The target is a bacterial nucleotidyltransferase domain-containing protein, or possibly one domain of it.

Target sequence (residues cited without a prefix): MDDTYIYSLAEEIKRKFNPEKIILFGSYAYGTPGEDSDIDLLVIMDTDLSVKEQAFLIRRELNSSIPIDILVKTPGEIEERFKLGDFFIKKIIEKGIVL

Starting antibody Fv (heavy chain H: and light chain L:, each numbered sequentially): VH: DVQLQESGPSLVKPSQTLSLTCSVTGDSVDRRLYSWIRKFPGNRLEYMGYVFALGRTGYNPSLKSRISITRDTSKNQYYLDLNSVTTEDTATYYCANGLLDYWGQGTLVTVSA VL: DIVLTQSPATLSVTPGNSVSLSCRASQSLFSHLHWYQQKSHESPRLLIKFADDLESGIPSRFSGSGSGTDFTLSINSVETEDFGMYFCQQSYSSPFTFGGGTKLEIK

Folding the sequences together gives this model.
Amino acid sequence: MDDTYIYSLAEEIKRKFNPEKIILFGSYAYGTPGEDSDIDLLVIMDTDLSVKEQAFLIRRELNSSIPIDILVKTPGEIEERFKLGDFFIKKIIEKGIVL
Amino acid sequence: DVQLQESGPSLVKPSQTLSLTCSVTGDSVDRRLYSWIRKFPGNRLEYMGYVFALGRTGYNPSLKSRISITRDTSKNQYYLDLNSVTTEDTATYYCANGLLDYWGQGTLVTVSA
Amino acid sequence: DIVLTQSPATLSVTPGNSVSLSCRASQSLFSHLHWYQQKSHESPRLLIKFADDLESGIPSRFSGSGSGTDFTLSINSVETEDFGMYFCQQSYSSPFTFGGGTKLEIK
């Protein structure tokens, strides 16, 4: 797995769903990915669906044979969790790779 | 309104290092994936490699350890170094951004004694 | 490396007629295949992203289709400005690879 494929997936999401931002996190962003590591993407977007339903639609549209973990959060959710000191969200925002 | 411009020598001698600069305007060089591509005589295109976020690089295995791609975010530039060139490295060299959305003009580099 | 085979190598056409250019991949790309035009003394220009997504500013006479291993670039009513080289390029696997090109020339 290399960065060019991850970048290509992010561009596909951008064209199909027009998110505000996509951030790569986890081992592919700041660790050492192993053979069993998923690609972890945070997709920040507004949606009329639940964030879990939106994540499911994104995974379906990618048609990827490679394991991808899609996490959808709205901009408001991100702002709120960041202010509350959510370590998980803060690390993604501060250390993740914006695609 | 991203613009990329290659610069560097047009003639390099065999066994030397070919060094090129890509100057980027309209985007930050550390924000996206930035690539080098070359076109040989006879219209064959070869992807050479990239520099990405946090300075992470990836290189075409065909270039082995001869290639190095680096960047300078303060100048908004990125660079190609290709060591130990031969006449087979004669090509037009391009810088490009993202999924190769924007390309520079290209610069012809001739490797000749 | 993923091999992209373009055919034909040269395509002669009278302006006003329509053409189709083929790109075949050695393995499935899904939709991660892109098309470029390159005229003499110019850099490549992106025409189509992700098999069928026409790039902004490209004339609507260009269209793309296909998925998996077989892809087609179609040009309806070829104009004199369309003559030149056409390349396909895949972004599914490292390294990115290009097809050998199709030269579109006046008949």

All structures and effects on binding described here are computed, and none has been measured experimentally.

The first variant carries R to K at position H:56, in CDR-H2, and its predicted affinity for the target falls far below that of the starting design. H:R56 forms a salt bridge with target D3 and a hydrogen bond to the backbone of Y28, whereas the lysine variant cannot be placed reliably on the target. Lysine keeps the charge, which suggests that the site needs the reach and multiple hydrogen-bond donors of arginine. The starting design remains the incumbent, the best design so far, on which each new variant is built and against which it is judged.

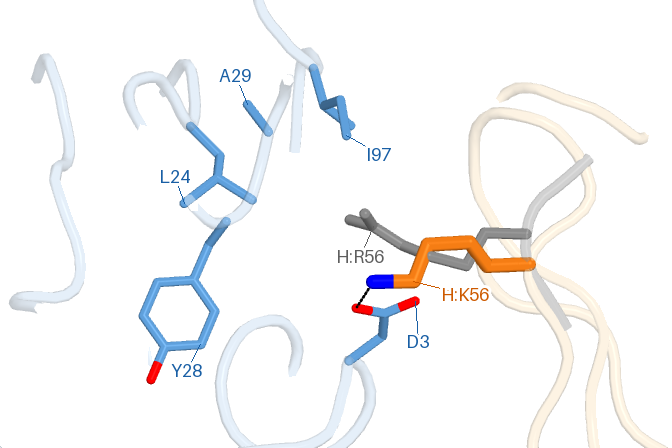
R to K at position H:56, with the old side chain in gray, the new one in orange and target residues, including D3 and Y28, in blue. In every panel, a dashed line is a polar contact in that particular model; the text goes by what most predictions agree on, which may be fewer bonds.

Once L to R at position H:54 is introduced, the modelled interaction with the target strengthens. The leucine in this CDR-H2 position only grazes A29, while the arginine donates hydrogen bonds to the backbone of K95 and G96. A long polar side chain probably helps by reaching carbonyl groups that leucine has no means of engaging. This variant becomes the incumbent.

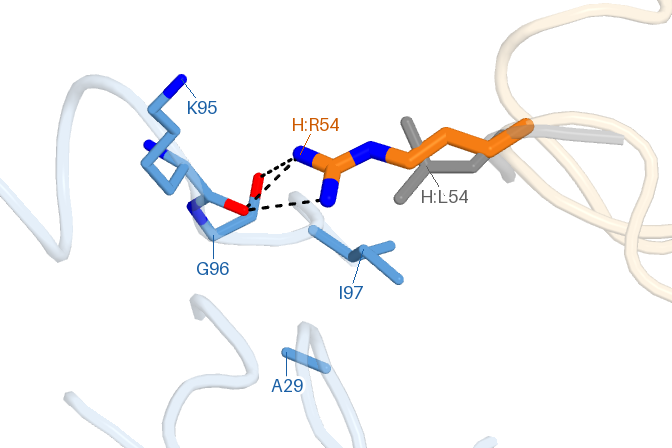
L to R at position H:54, with target A29, K95, G96 and I97.

If the binder takes on S to T at position L:31, its engagement with the target is predicted to be preserved. The CDR-L1 serine makes only marginal contact with E12, and the threonine has no consistent partner, so there appears to be little to gain or lose in this setting. The edit is not adopted.

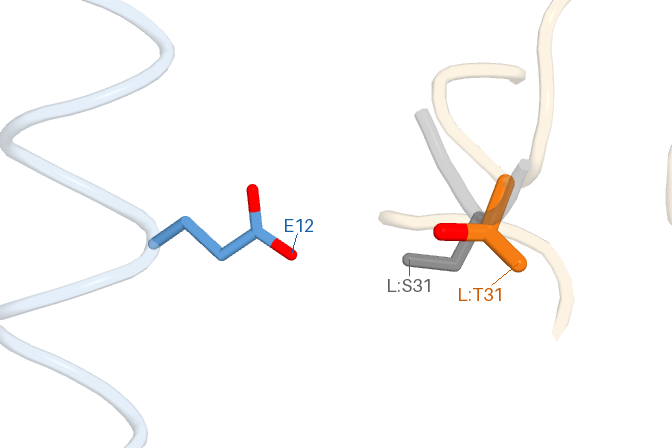
S to T at position L:31, with target E12.

F to T at position L:96, in CDR-L3, is computed to be roughly binding-neutral. The phenylalanine rests against T4, which the smaller threonine scarcely reaches, and H:L99 also loses its contact with S8. Neither contact seems to be essential, but the variant offers no advantage and the incumbent stands.

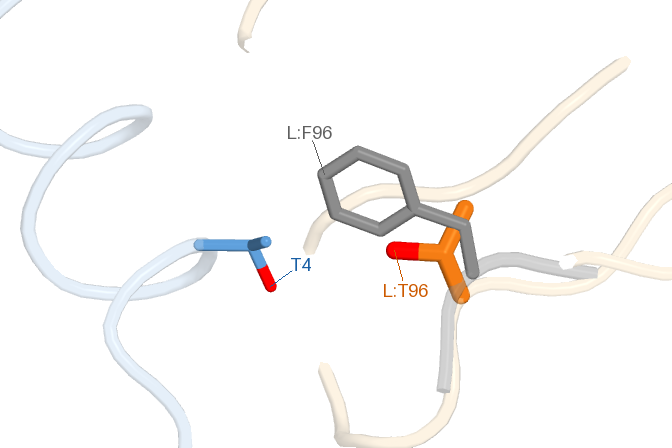
F to T at position L:96, with target T4.

With G to W at position H:98, predicted affinity decreases sharply. This CDR-H3 glycine lies just within reach of Y7, and the tryptophan variant yields no trustworthy model of the complex. The sparse contact of a glycine need not mean that there is space to fill: the loop may have no room for a side chain here, or may depend on backbone angles that favor glycine. H:G98 is kept.

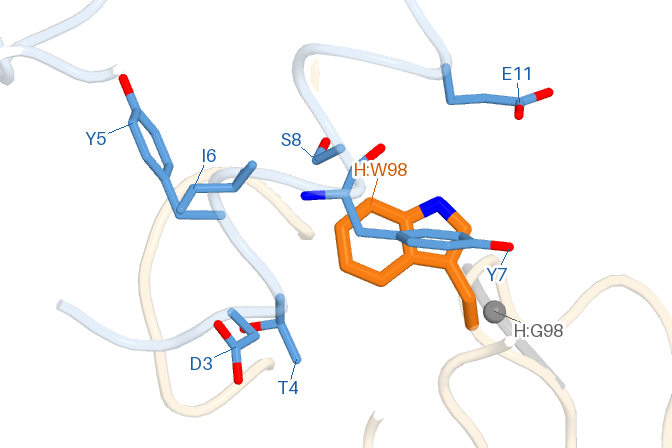
G to W at position H:98, overlaid on the incumbent's pose, with target residues including T4, Y7, S8 and E11.

Once F to Q at position H:52 and F to R at position L:50 are introduced together, the modelled interaction weakens greatly. In the incumbent, H:F52 of CDR-H2 lies against D3, Y7, I97 and L99, while L:F50 of CDR-L2 covers E11, E12 and R15. The variant has no dependable binding mode. Glutamine may be too polar for the largely hydrophobic patch, and arginine may be repelled by R15 despite the nearby glutamates, but the two effects cannot be separated. Both edits are discarded.

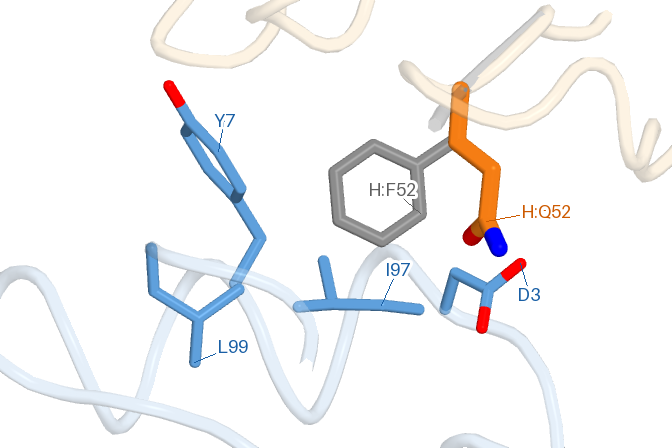
F to Q at position H:52, overlaid on the incumbent's pose, with target D3, Y7, I97 and L99.

If the binder takes on S to Y at position L:91, its engagement is expected to be impaired. The CDR-L3 serine forms a hydrogen bond with S8, whereas the tyrosine merely presses against that residue. The binder also shifts on the target, separating H:L33 from D3 and L:F50 from E11. The ring seems too large for a site suited to a small hydroxyl side chain, and the serine stays.

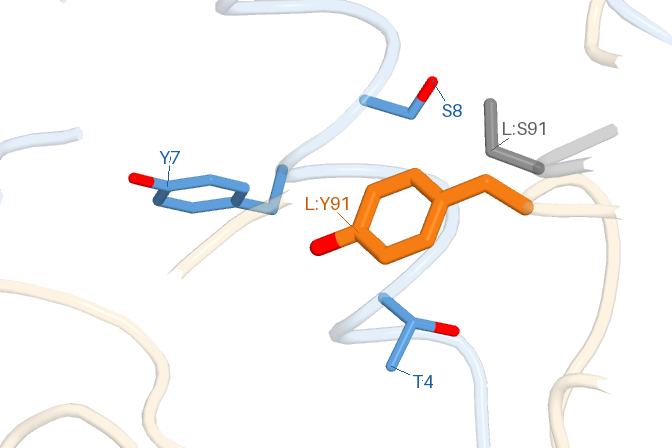
S to Y at position L:91, with target T4, Y7 and S8.

G to R at position H:98 is a large predicted loss for binding. The glycine only brushes Y7, and with arginine in its place the complex is too uncertain for contacts to be assigned. Since a flexible, charged residue fares as poorly as tryptophan, bulk or the loss of glycine is a likelier cause than any particular side-chain chemistry. The incumbent is unchanged.

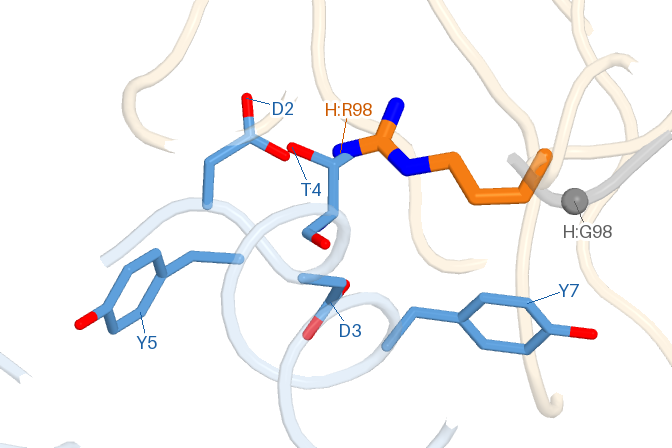
G to R at position H:98, overlaid on the incumbent's pose, with target residues including D3, T4 and Y7.

In the variant combining L to F at position H:99 with F to L at position L:96, computed affinity is approximately maintained. H:L99 in CDR-H3 spans Y7, S8 and E11, of which the phenylalanine retains only E11. At L:96, leucine contacts T4 as phenylalanine does. Both sites appear to tolerate this exchange of hydrophobic residues, although the contacts do not explain why the reduced packing costs so little. Neither edit is carried forward.

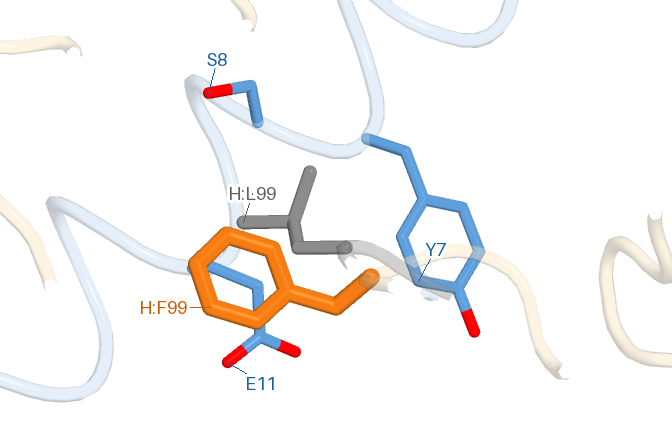
L to F at position H:99, with target Y7, S8 and E11.

Once A to P at position H:53 is introduced, the predicted interaction weakens severely. The alanine sits against I97, and the proline variant has no well-defined position on the target. Proline removes a backbone hydrogen-bond donor and restricts the chain, so it may distort CDR-H2 and displace the flanking H:F52 and H:R54. The alanine is retained.

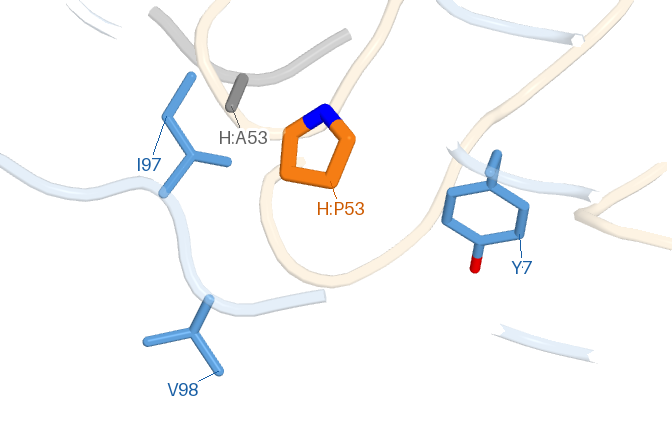
A to P at position H:53, overlaid on the incumbent's pose, with target Y7, I97 and V98.

If the binder takes on Y to N at position H:50, its engagement is expected to be heavily impaired. In the incumbent, this CDR-H2 tyrosine lies along D2, D3 and T4 and forms hydrogen bonds with D2 and D3, including the D3 backbone. No reliable complex emerges with asparagine. Although asparagine can form hydrogen bonds, it is probably too short to reach the same partners, and it lacks the ring's packing surface. The edit is dropped.

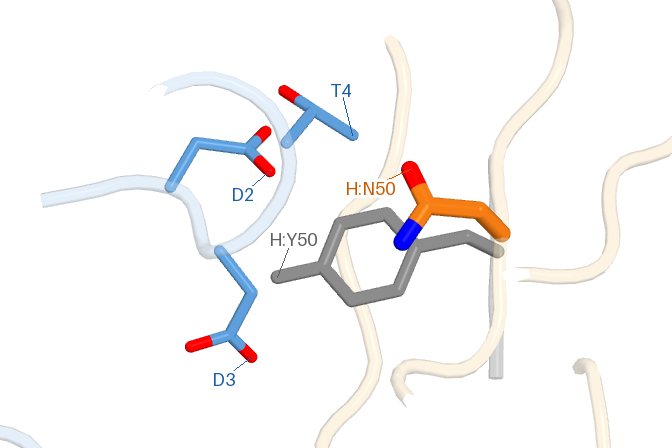
Y to N at position H:50, overlaid on the incumbent's pose, with target D2, D3 and T4.

Y to M at position L:92, in CDR-L3, is a predicted gain for binding. Both side chains contact Y5, and the differences arise elsewhere: L:S31 gains a hydrogen bond to E12 and L:H32 gains packing against L9, while H:L33 loses touch with D3. The more flexible methionine may preserve the hydrophobic contact while letting CDR-L1 settle closer to the target helix. This variant, which also carries H:R54, becomes the incumbent.

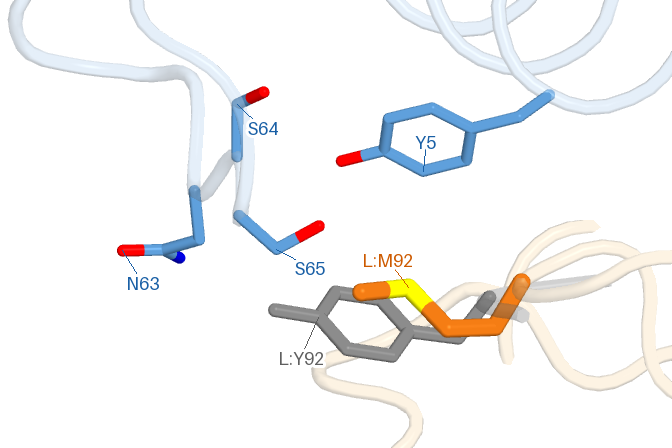
Y to M at position L:92, with target Y5, N63, S64 and S65.

When G to R at position H:98 is made on this new incumbent, predicted affinity again decreases steeply. As before, the glycine has only a glancing contact with Y7, and the arginine variant cannot be positioned with confidence. The light-chain edit evidently does not relieve the constraint on CDR-H3, and the variant is set aside.

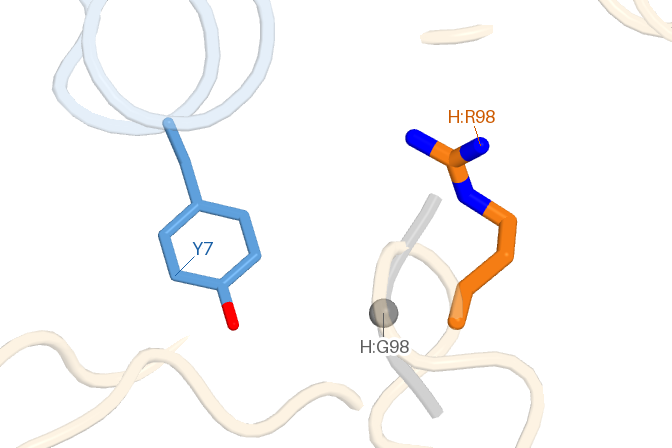
G to R at position H:98, with target Y7.

Once F to L at position H:52 and F to M at position L:30 are introduced, the computed interaction weakens drastically. H:F52 contacts D3, Y7, I97 and L99, and L:F30 in CDR-L1 leans on N63, but the variant gives no credible arrangement for comparison. Both replacements are hydrophobic, which suggests that aromatic shape or size matters at one site at least. H:52 is a plausible source of the loss given its broad contacts, though it has not been edited alone. Both phenylalanines stay.

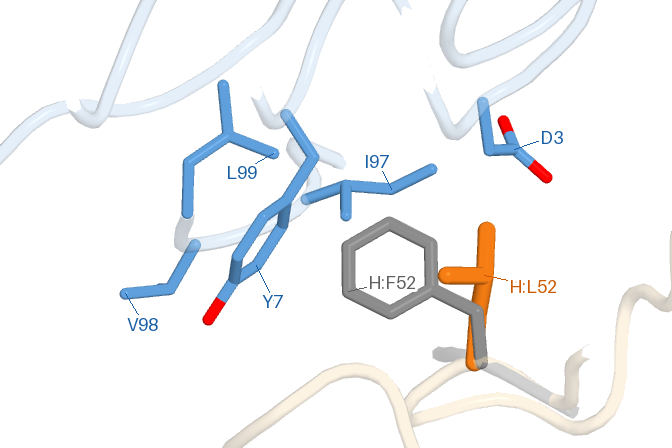
F to L at position H:52, overlaid on the incumbent's pose, with target D3, Y7, I97, V98 and L99.

If the binder takes on G to P at position H:98, its engagement is predicted to be impaired. The glycine's faint contact with Y7 disappears, and proline finds no stable partner. Around it, H:N97 gains a hydrogen bond to Y7, H:L100 replaces H:L99 against E11, and H:D101 is no longer near the like charge of E11. L:S31 loses its hydrogen bond to E12. The new contacts apparently fail to make up for the disturbance, consistent with a loop that relies on the smallness or flexibility of glycine. The incumbent stands.

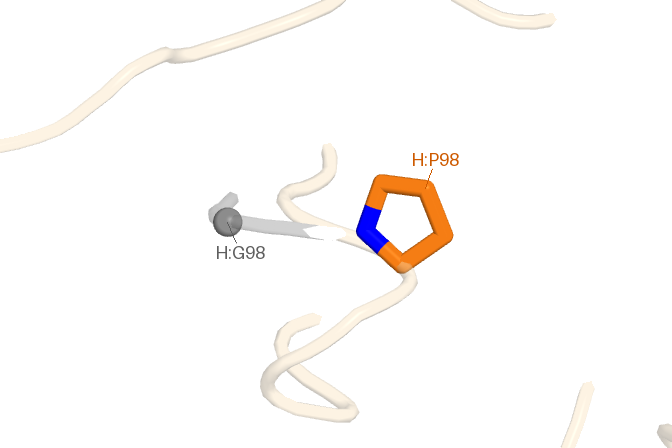
G to P at position H:98, with the incumbent binder overlaid on the variant's pose and no target residue near enough to be drawn.

R to P at position H:32, together with S to T at position L:31, is a computed gain for binding. H:R32 in CDR-H1 holds a positive charge near K14, whereas the proline nestles against Y7, V98 and L99. At L:31, the hydrogen bond to E12 gives way to a marginal contact. Elsewhere, H:R54 gains packing against I97 as H:R56 loses it, H:F52 parts from L99, and H:R31 now lies near K14, so some repulsion may persist. The proline's hydrophobic contacts are the likelier source of the gain, since the threonine alone is neutral in an earlier incumbent, but no variant isolates the proline. Both edits are carried forward.

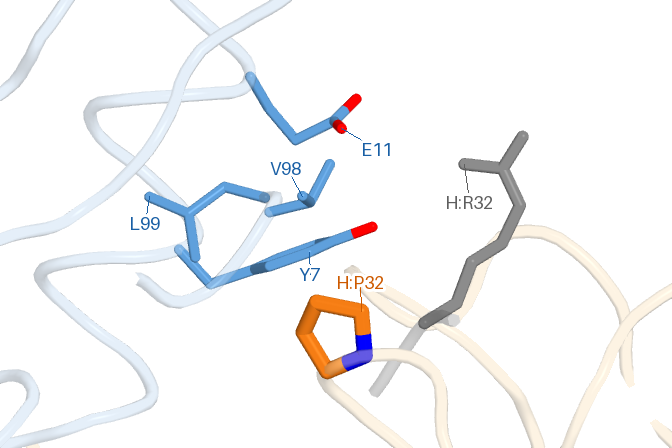
R to P at position H:32, with target Y7, E11, V98 and L99.

For the variant with G to F at position H:98 and F to E at position L:50, predicted affinity decreases greatly. H:G98 skims Y7 and L:F50 lies across E11, E12 and R15, while the variant's placement is too uncertain to interpret. Phenylalanine adds bulk where other replacements for glycine are unfavorable, and glutamate puts a negative charge beside two acidic target residues. Either edit or both could be responsible, and neither is kept.

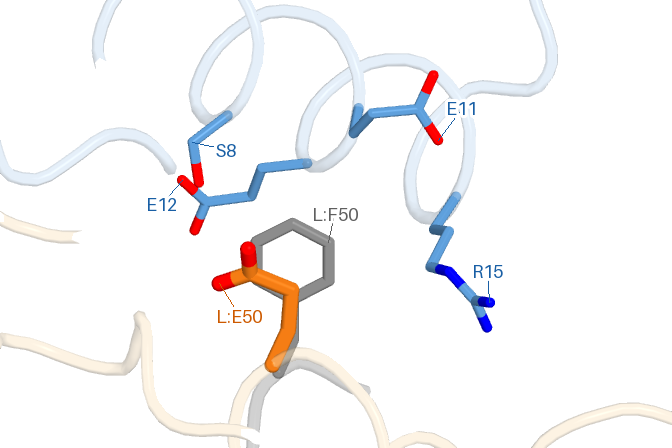
F to E at position L:50, overlaid on the incumbent's pose, with target S8, E11, E12 and R15.

The best design overall combines L to R at position H:54, Y to M at position L:92, R to P at position H:32 and S to T at position L:31. It is predicted to bind far better than the starting design, and its interface is modelled with confidence.

Final sequence: VH: DVQLQESGPSLVKPSQTLSLTCSVTGDSVDRPLYSWIRKFPGNRLEYMGYVFARGRTGYNPSLKSRISITRDTSKNQYYLDLNSVTTEDTATYYCANGLLDYWGQGTLVTVSA VL: DIVLTQSPATLSVTPGNSVSLSCRASQSLFTHLHWYQQKSHESPRLLIKFADDLESGIPSRFSGSGSGTDFTLSINSVETEDFGMYFCQQSMSSPFTFGGGTKLEIK

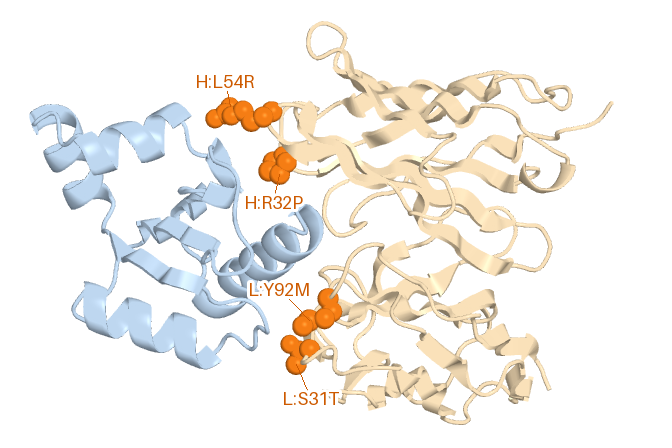
The whole final complex, with the target in pale blue, the binder in pale orange and the side chains that differ from the start as orange spheres.

The predictions favor a binder that covers both the target's N-terminal helix and its C-terminal segment. Near the start of the helix, D3 is best served by an aromatic hydrogen-bond donor at H:50 and by arginine at H:56, which also reaches the Y28 backbone. The hydrophobic patch of Y7, I97, V98 and L99 suits nonpolar partners, here H:P32, H:L33, H:F52 and H:A53, with a long donor at H:54 for the backbone of K95 and G96. Along the helix, the favored design places methionine at L:92 against Y5, a small hydroxyl at L:91 against S8, and hydrophobic residues at H:99 and L:50 around E11. L:H32 forms hydrogen bonds with S8 and E12, L:K49 pairs with E11, and L:D53 and L:E55 pair with R15, although no edit tests these residues.

Positions L:31, L:96 and H:99 appear to allow some variation. The predictions argue against replacing glycine at H:98, placing proline at H:53, adding bulk at L:91, shortening H:50 or substituting lysine at H:56. They also disfavor removing the aromatic rings at H:52, L:30 and L:50, with less certainty because those edits occur only in pairs.